Fitting a nanobody to a Paenibacillus kinase

An arginine projects from a loop of the target, a kinase from Paenibacillus, offering a binder a positive charge, a long side chain to lie against and a backbone to hydrogen-bond with. All structures and binding effects described here are computed predictions, not measurements.

Target sequence, possibly a single domain: MNDTFEVGSLVMAEYKTGIYTGEVVEHSPSGKLAVKILAVVKHPTQGDLHHPMDPDVPFFHQRRALAYQEIALMPRHTIKPFSGSVQDYRASLEKSLQAEMNKLRQTVQWAERSLQELEQLQKDYAVLK

Starting nanobody: QVQLVESGGGVVQPGRSLRLSCAASGFTFRLYEMGWYRQAPGKQRELVASIYSSGDFTNYADSVKGRFTISRDNSKNTMYLQMNSLKPEDTAVYYCATDSWRDSDDTEYWGQGTQVTVSS

Modelled complex:
């Protein structure tokens, strides 16, 4: 695995749960890579990353996807070479947002279904002697 | 060497305002998300507000929404916290910090803090 990515290299990288394709634009003194965003692969997760699935936190982060050509410091270990064609930014943003929303809708439906079964069991347990 | 220096704290009456500043040096400030944290006596340190490196996107703790405004000036390497309608429960040491946090592996730079006391 190449541990150094030259300026101008196309990469895939993760930033605060979001995944992006982008271009390396500079090497940071900290060892992170500054990456210019070209497309959104996975929209970032909302909420407190230290307390996943917990809606009752003092600080529930709203996280927008990084914007087209925004520059962010990417953790080195998340960076992979990218050799495919870069998607149109707006199309990639819409697709990744819809995918994240659909995933959450599925989780809500599952939780509602599971709760219905437990409510029935609660009634069932109340007649046990 | 990295430095974050807070200023603007003090003692004020409830309902008054303060503006905190955080002067940054020793790193590429414009590429870092930043945040204001506070720690009240006997409590854990908590995130109060955060701001993207571009300055165009912010988040706030529920307890300060509508009263506090975070901002930054990348040309001056400075971050601000405008605190309006201060309450006694806002009494704390306020710290500026980089928010380059990710999962378990983070390199954070912290200021020394500035005291804010809200009392009659």
């Amino acid at each position: 695995m190449n541990d150094t990515f030259e300026v101008g290299s196309l990469v895939m990288a993760e930033y605060k749960t979001g995944i992006y394709t982008g271009e390396v634009v500079e090497h940071s003194p900290s060892g992170k890579l500054a990456v210019k965003i070209l497309a959104v692969v996975k929209h970032p997760t909302q909420g407190d990353l230290h307390h996943p699935m917990d809606p009752d936190v003092p600080f529930f982060h709203q996280r927008r996807a990084l914007a087209y050509q925004e520059i962010a410091l990417m953790p080195r270990h998340t960076i992979k070479p990218f050799s495919g064609s870069v998607q149109d930014y707006r199309a990639s943003l819409e697709k990744s947002l819809q995918a994240e929303m659909n995933k959450l809708r599925q989780t809500v439906q599952w939780a509602e279904r599971s709760l219905q079964e437990l409510e029935q069991l609660q009634k069932d347990y109340a007649v046990l002697k | 060497q990295v430095q974050l220096v807070e200023s603007g704290g003090g003692v004020v009456q409830p309902g008054r305002s303060l503006r905190l500043s955080c002067a940054a040096s020793g790193f590429t400030f414009r590429l870092y998300e930043m945040g204001w944290y506070r720690q009240a006596p006997g409590k854990q340190r908590e995130l109060v507000a955060s701001i993207y490196s571009s300055g165009d996107f912010t988040n706030y703790a529920d307890s300060v929404k509508g009263r506090f405004t975070i901002s930054r000036d990348n040309s001056k390497n400075t971050m601000y916290l405008q605190m309006n309608s201060l309450k006694p429960e806002d009494t704390a040491v306020y710290y500026c910090a980089t928010d380059s946090w990710r999962d378990s592996d983070d390199t954070e730079y912290w200021g020394q803090g500035t005291q804010v006391t809200v009392s009659s």

Numbering is sequential along each chain, and residues belong to the binder unless marked as the target's. The arginine, target R64, is surrounded by Y52, S54, D56 and F57 of CDR2. Nearby, N59 lies along target F59 and Q62, while E33 of CDR1 and D99 of CDR3 pair with target K16. Each step mutates the best design so far, called the baseline.

The first step models R102→A in CDR3, which appears to enhance binding. Neither side chain holds a steady contact, but framework D62 gains a backbone hydrogen bond to target P58, and W101 settles against target R63. Removing the arginine may let the loop seat better. A102 is carried forward.

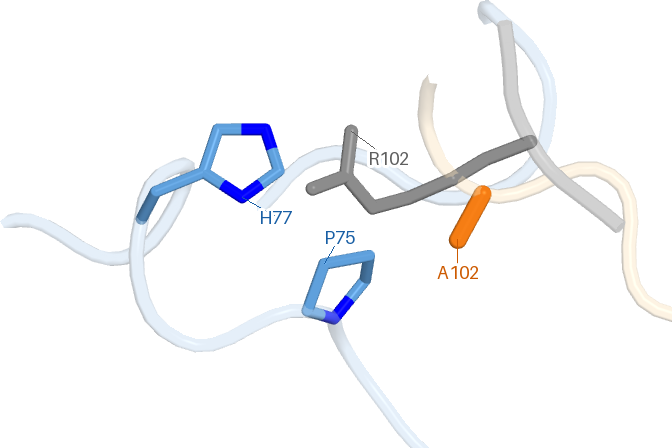
R102→A near target P75 and H77, with the old side chain gray, the new one orange and target residues blue. Each close-up shows one of several predicted models, with close polar atoms joined by dashes; only those that persist from model to model count as bonds in the text.

The binder carrying S50→T and S54→Y in CDR2 and S100→T in CDR3 matches the baseline in predicted binding. Position 54 trades its hydrogen bond to target R64 for packing against target E70 and a hydrogen bond to the backbone of target I71, apparently an even exchange. The threonines make little contact. None is kept.

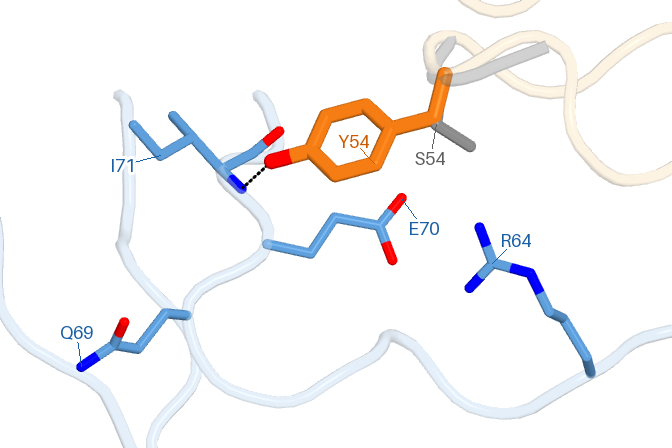
S54→Y with target R64, E70 and I71.

With F57→Y, W101→I and D106→L, the nanobody is predicted to bind far less strongly than the baseline. Y57 adds a hydrogen bond to target Q62, and L106 in CDR3 reaches target P75. However, where W101 spans target K16, L49, H61 and R63, isoleucine meets only K16. That loss may contribute, but the three effects cannot be separated.

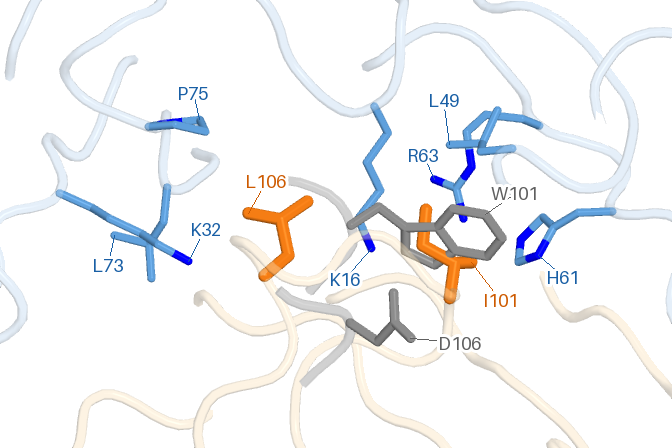
W101→I and D106→L with target K16, R63 and P75, the old binder overlaid on the new pose.

Modeled alone, F57→L appears to leave binding unaffected. Leucine rests against target Q62 and R64 as phenylalanine does, suggesting that this contact needs no aromatic ring. The baseline keeps F57.

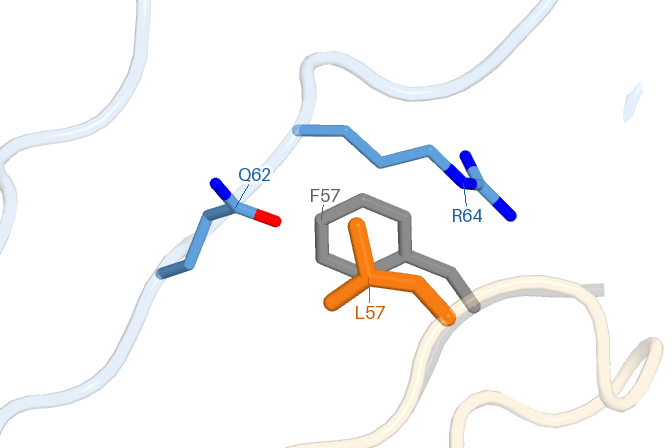
F57→L with target Q62 and R64.

A variant combining D56→G, N59→D and D103→Q falls far short of the baseline in predicted binding and cannot be placed reliably on the target. In the baseline, D56 forms a salt bridge with target R64, N59 hydrogen-bonds to the backbone of target Q62, and D103 of CDR3 is peripheral. Losing the bridge, or putting a charge in place of the closely packed amide, could be responsible.

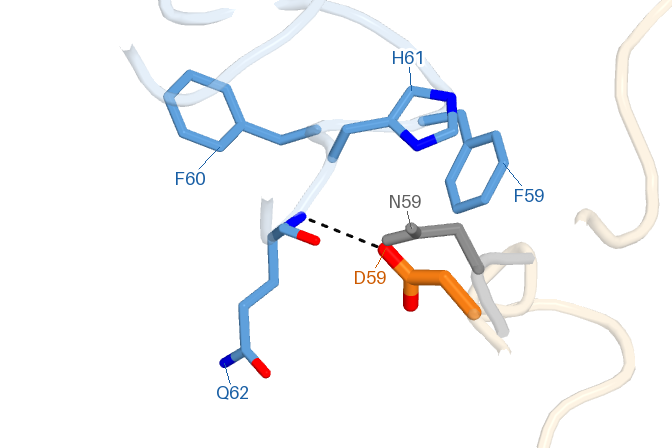
N59→D with target F59, H61 and Q62.

For Y52→I, F57→L and N59→D, computed binding is far weaker, again with no dependable pose. Isoleucine cannot reproduce the tyrosine's hydrogen bond to the backbone of target R64. Since L57 is tolerated alone, suspicion falls on positions 52 and 59.

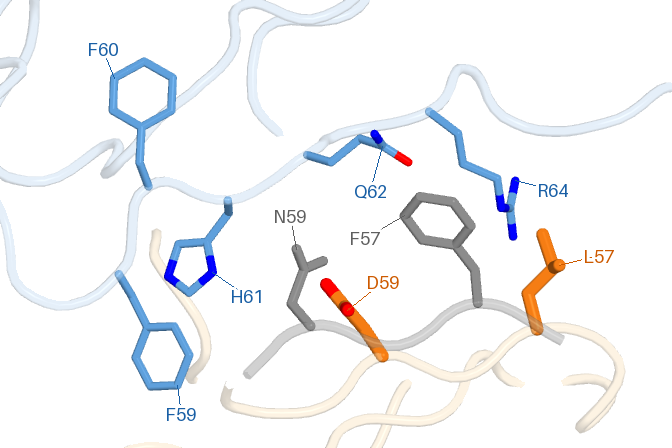
N59→D and F57→L with target F59, Q62 and R64.

The next step models S100→Q, which appears to leave binding about the same. Serine only grazes target K16, whereas the longer glutamine hydrogen-bonds to target K32, which also gains a salt bridge to binder D106. Meanwhile W101 loses contact with target R63, perhaps offsetting the gains. The baseline stands.

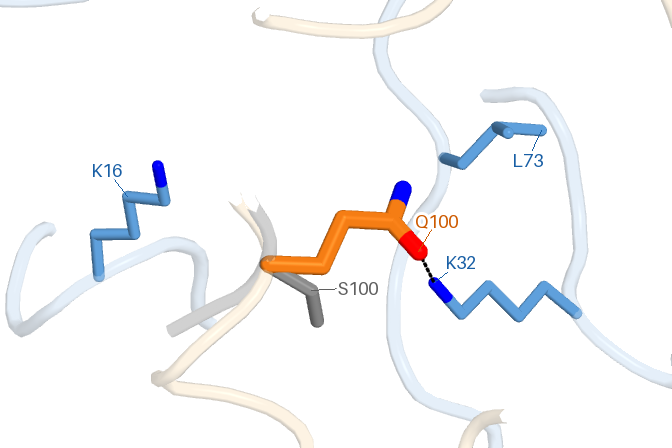
S100→Q with target K16 and K32.

Carrying S50→T, D56→L and D99→P, the binder greatly underperforms the baseline in the prediction. T50 remains marginal, but leucine gives up the salt bridge to target R64, and proline, which has no backbone NH, loses the hydrogen bond to target K16. The bond from E33 to target Y15 also disappears. Disturbing both basic sites at once probably explains the drop.

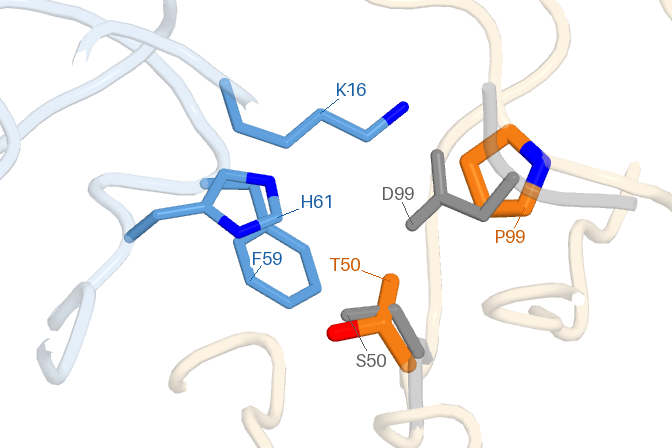
D99→P and S50→T with target K16, F59 and H61.

The S50→G, N59→T and W101→D variant is expected to bind far less strongly. G50 makes no steady contact, and T59 keeps target F59 but loses target H61 and Q62. D101 replaces broad packing with a salt bridge to target R63. New contacts form along CDR3, yet the backbone hydrogen bonds of D62 and D99 vanish, and the gains seem unable to cover the losses.

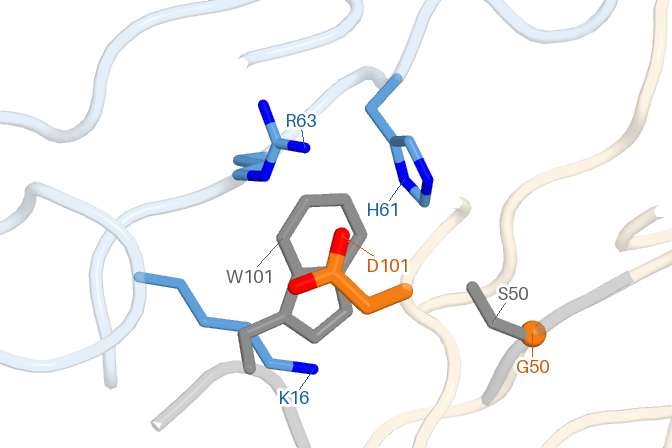
W101→D and S50→G with target K16, H61 and R63, the old binder overlaid on the new pose.

Modeled together, E33→D, S54→R and T107→V appear to enhance binding. The shorter acid retains the hydrogen bond to target Y15 and the salt bridge to target K16. R54 gives up the serine's bond to target R64 and lies against target E70, a plausible charge match. V107 in CDR3 has no steady partner, and D99 loses its backbone hydrogen bond, so the contacts do not clearly explain the gain. All three mutations join A102 in the baseline.

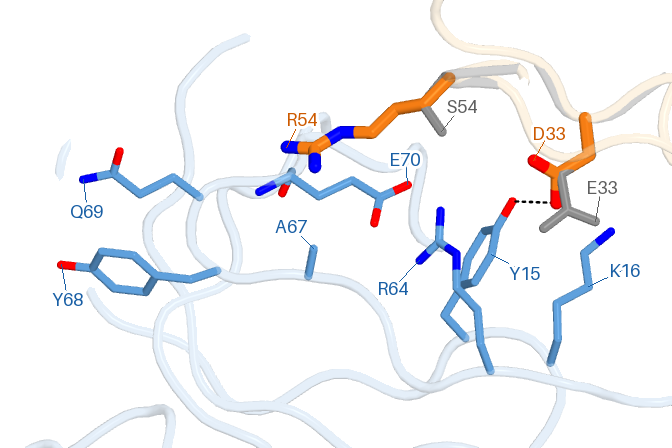
E33→D and S54→R with target Y15, K16, R64 and E70.

The binder bearing Y52→E falls far below this baseline in predicted binding. Glutamate forms a salt bridge with target R64, but loses the hydrogen bond to that residue's backbone and sits close to the negative charge of target E70. A neutral tyrosine seems better suited to a spot between opposite charges.

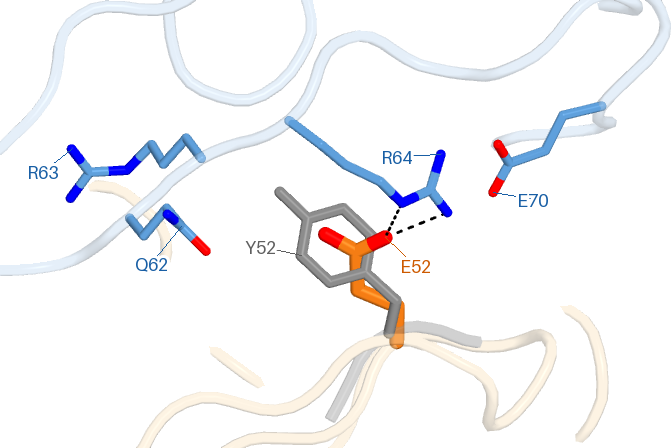
Y52→E with target R64 and E70.

With F57→L, S100→N and W101→N, the nanobody is predicted to bind more strongly. L57 preserves the packing against target Q62 and R64, while both asparagines only brush the surface, so the tryptophan's broad contacts are lost. Elsewhere, R54 gains a salt bridge to target E70, D56 packs against target R64, and D99 recovers its backbone bond to target K16. A less bulky CDR3 may allow this closer fit, though no single mutation can be credited. All three are kept.

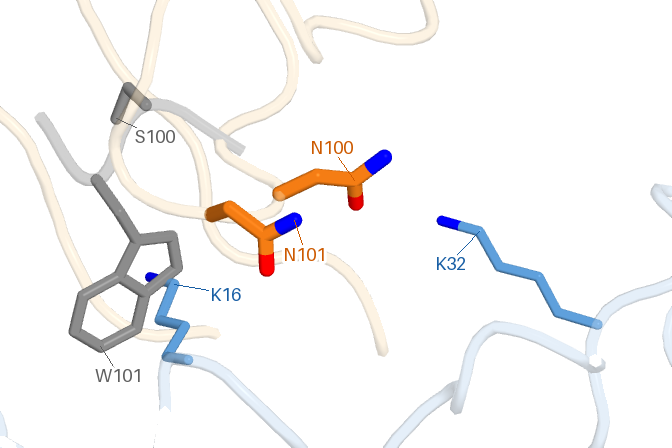
W101→N and S100→N with target K16 and K32, the old binder overlaid on the new pose.

This step models D33→V, which appears to impair binding. Valine still touches target K16 but can neither pair with its charge nor hydrogen-bond to target Y15, which suggests that the carboxylate matters. R54 also ends up near the like charge of target R64. D33 stays.

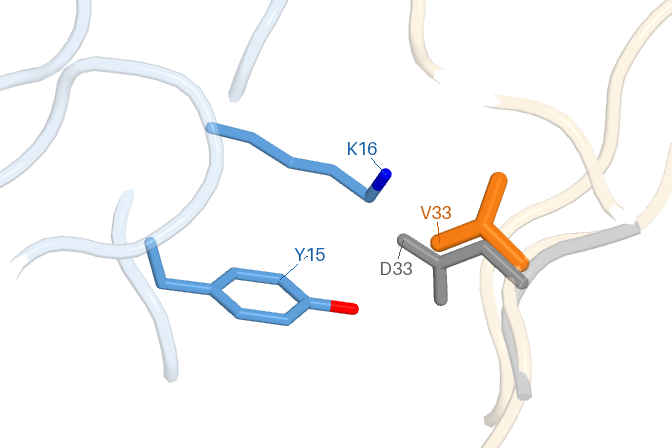
D33→V with target Y15 and K16.

A binder with D33→I, Y52→W and D56→G trails the baseline by a wide margin in predicted binding. Its pose is uncertain, but the mutations remove acids that pair with target K16 and R64, along with the tyrosine that bonds to the arginine's backbone. Any of these losses could contribute.

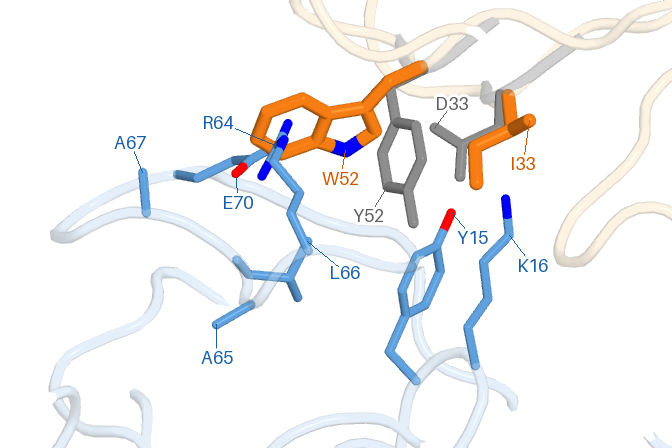
Y52→W and D33→I with target Y15, K16 and R64, the variant overlaid on the earlier design's pose.

For R54→Y, N100→W and Y109→Q, computed binding is far weaker, and no reliable pose emerges. Tyrosine cannot keep the salt bridge to target E70, although Y54 is tolerated in an earlier combination. N100 and Y109 of CDR3 only skim the target, so the old contacts leave the size of the drop unexplained.

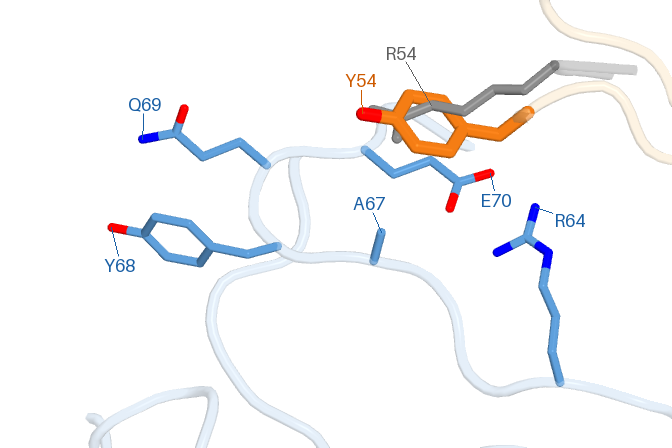
R54→Y with target R64 and E70.

Modeled together, S50→F, R54→D and N59→I appear to impair binding severely, leaving the pose unresolved. D54 would face the like charge of target E70, I59 lacks the amide that bonds to the backbone of target Q62, and F50 might crowd target F59. Their separate effects are unknown.

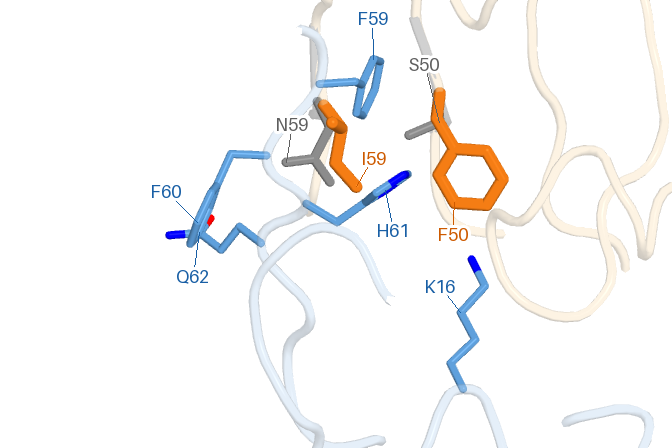
N59→I and S50→F with target F59, H61 and Q62, the variant overlaid on the earlier design's pose.

The best design overall carries E33→D, S54→R, F57→L, S100→N, W101→N, R102→A and T107→V. It is predicted to bind far better than the start, with a confidently modeled interface.

Final sequence: QVQLVESGGGVVQPGRSLRLSCAASGFTFRLYDMGWYRQAPGKQRELVASIYSRGDLTNYADSVKGRFTISRDNSKNTMYLQMNSLKPEDTAVYYCATDNNADSDDVEYWGQGTQVTVSS

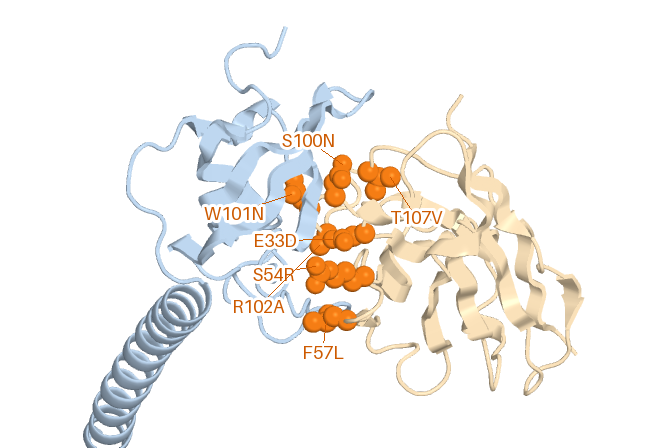
The final complex, target pale blue and binder pale orange, with side chains that differ from the start as orange spheres.

The predictions favor a binder that surrounds target R64 with a tyrosine at 52, an acid at 56 and a hydrophobic side chain at 57, where leucine suffices. They favor acids at 33 and 99 for target K16, arginine at 54 for target E70, and asparagine at 59 for the backbone of target Q62. Single mutations support the choices at 33, 52 and 57, while the others rest on combinations.

Around this core, L31 and Y32 cover target L73, and framework L47 and A61 meet target F59. CDR3 can do without its tryptophan, and a small A102 lies against target H61. The predictions argue against an acid at 52 or a nonpolar residue at 33 and, less directly, against an acid at 54, proline at 99, or replacing D56 or N59. In these models, a new salt bridge is a poor trade when it costs a hydrogen bond to the backbone of the target's loop.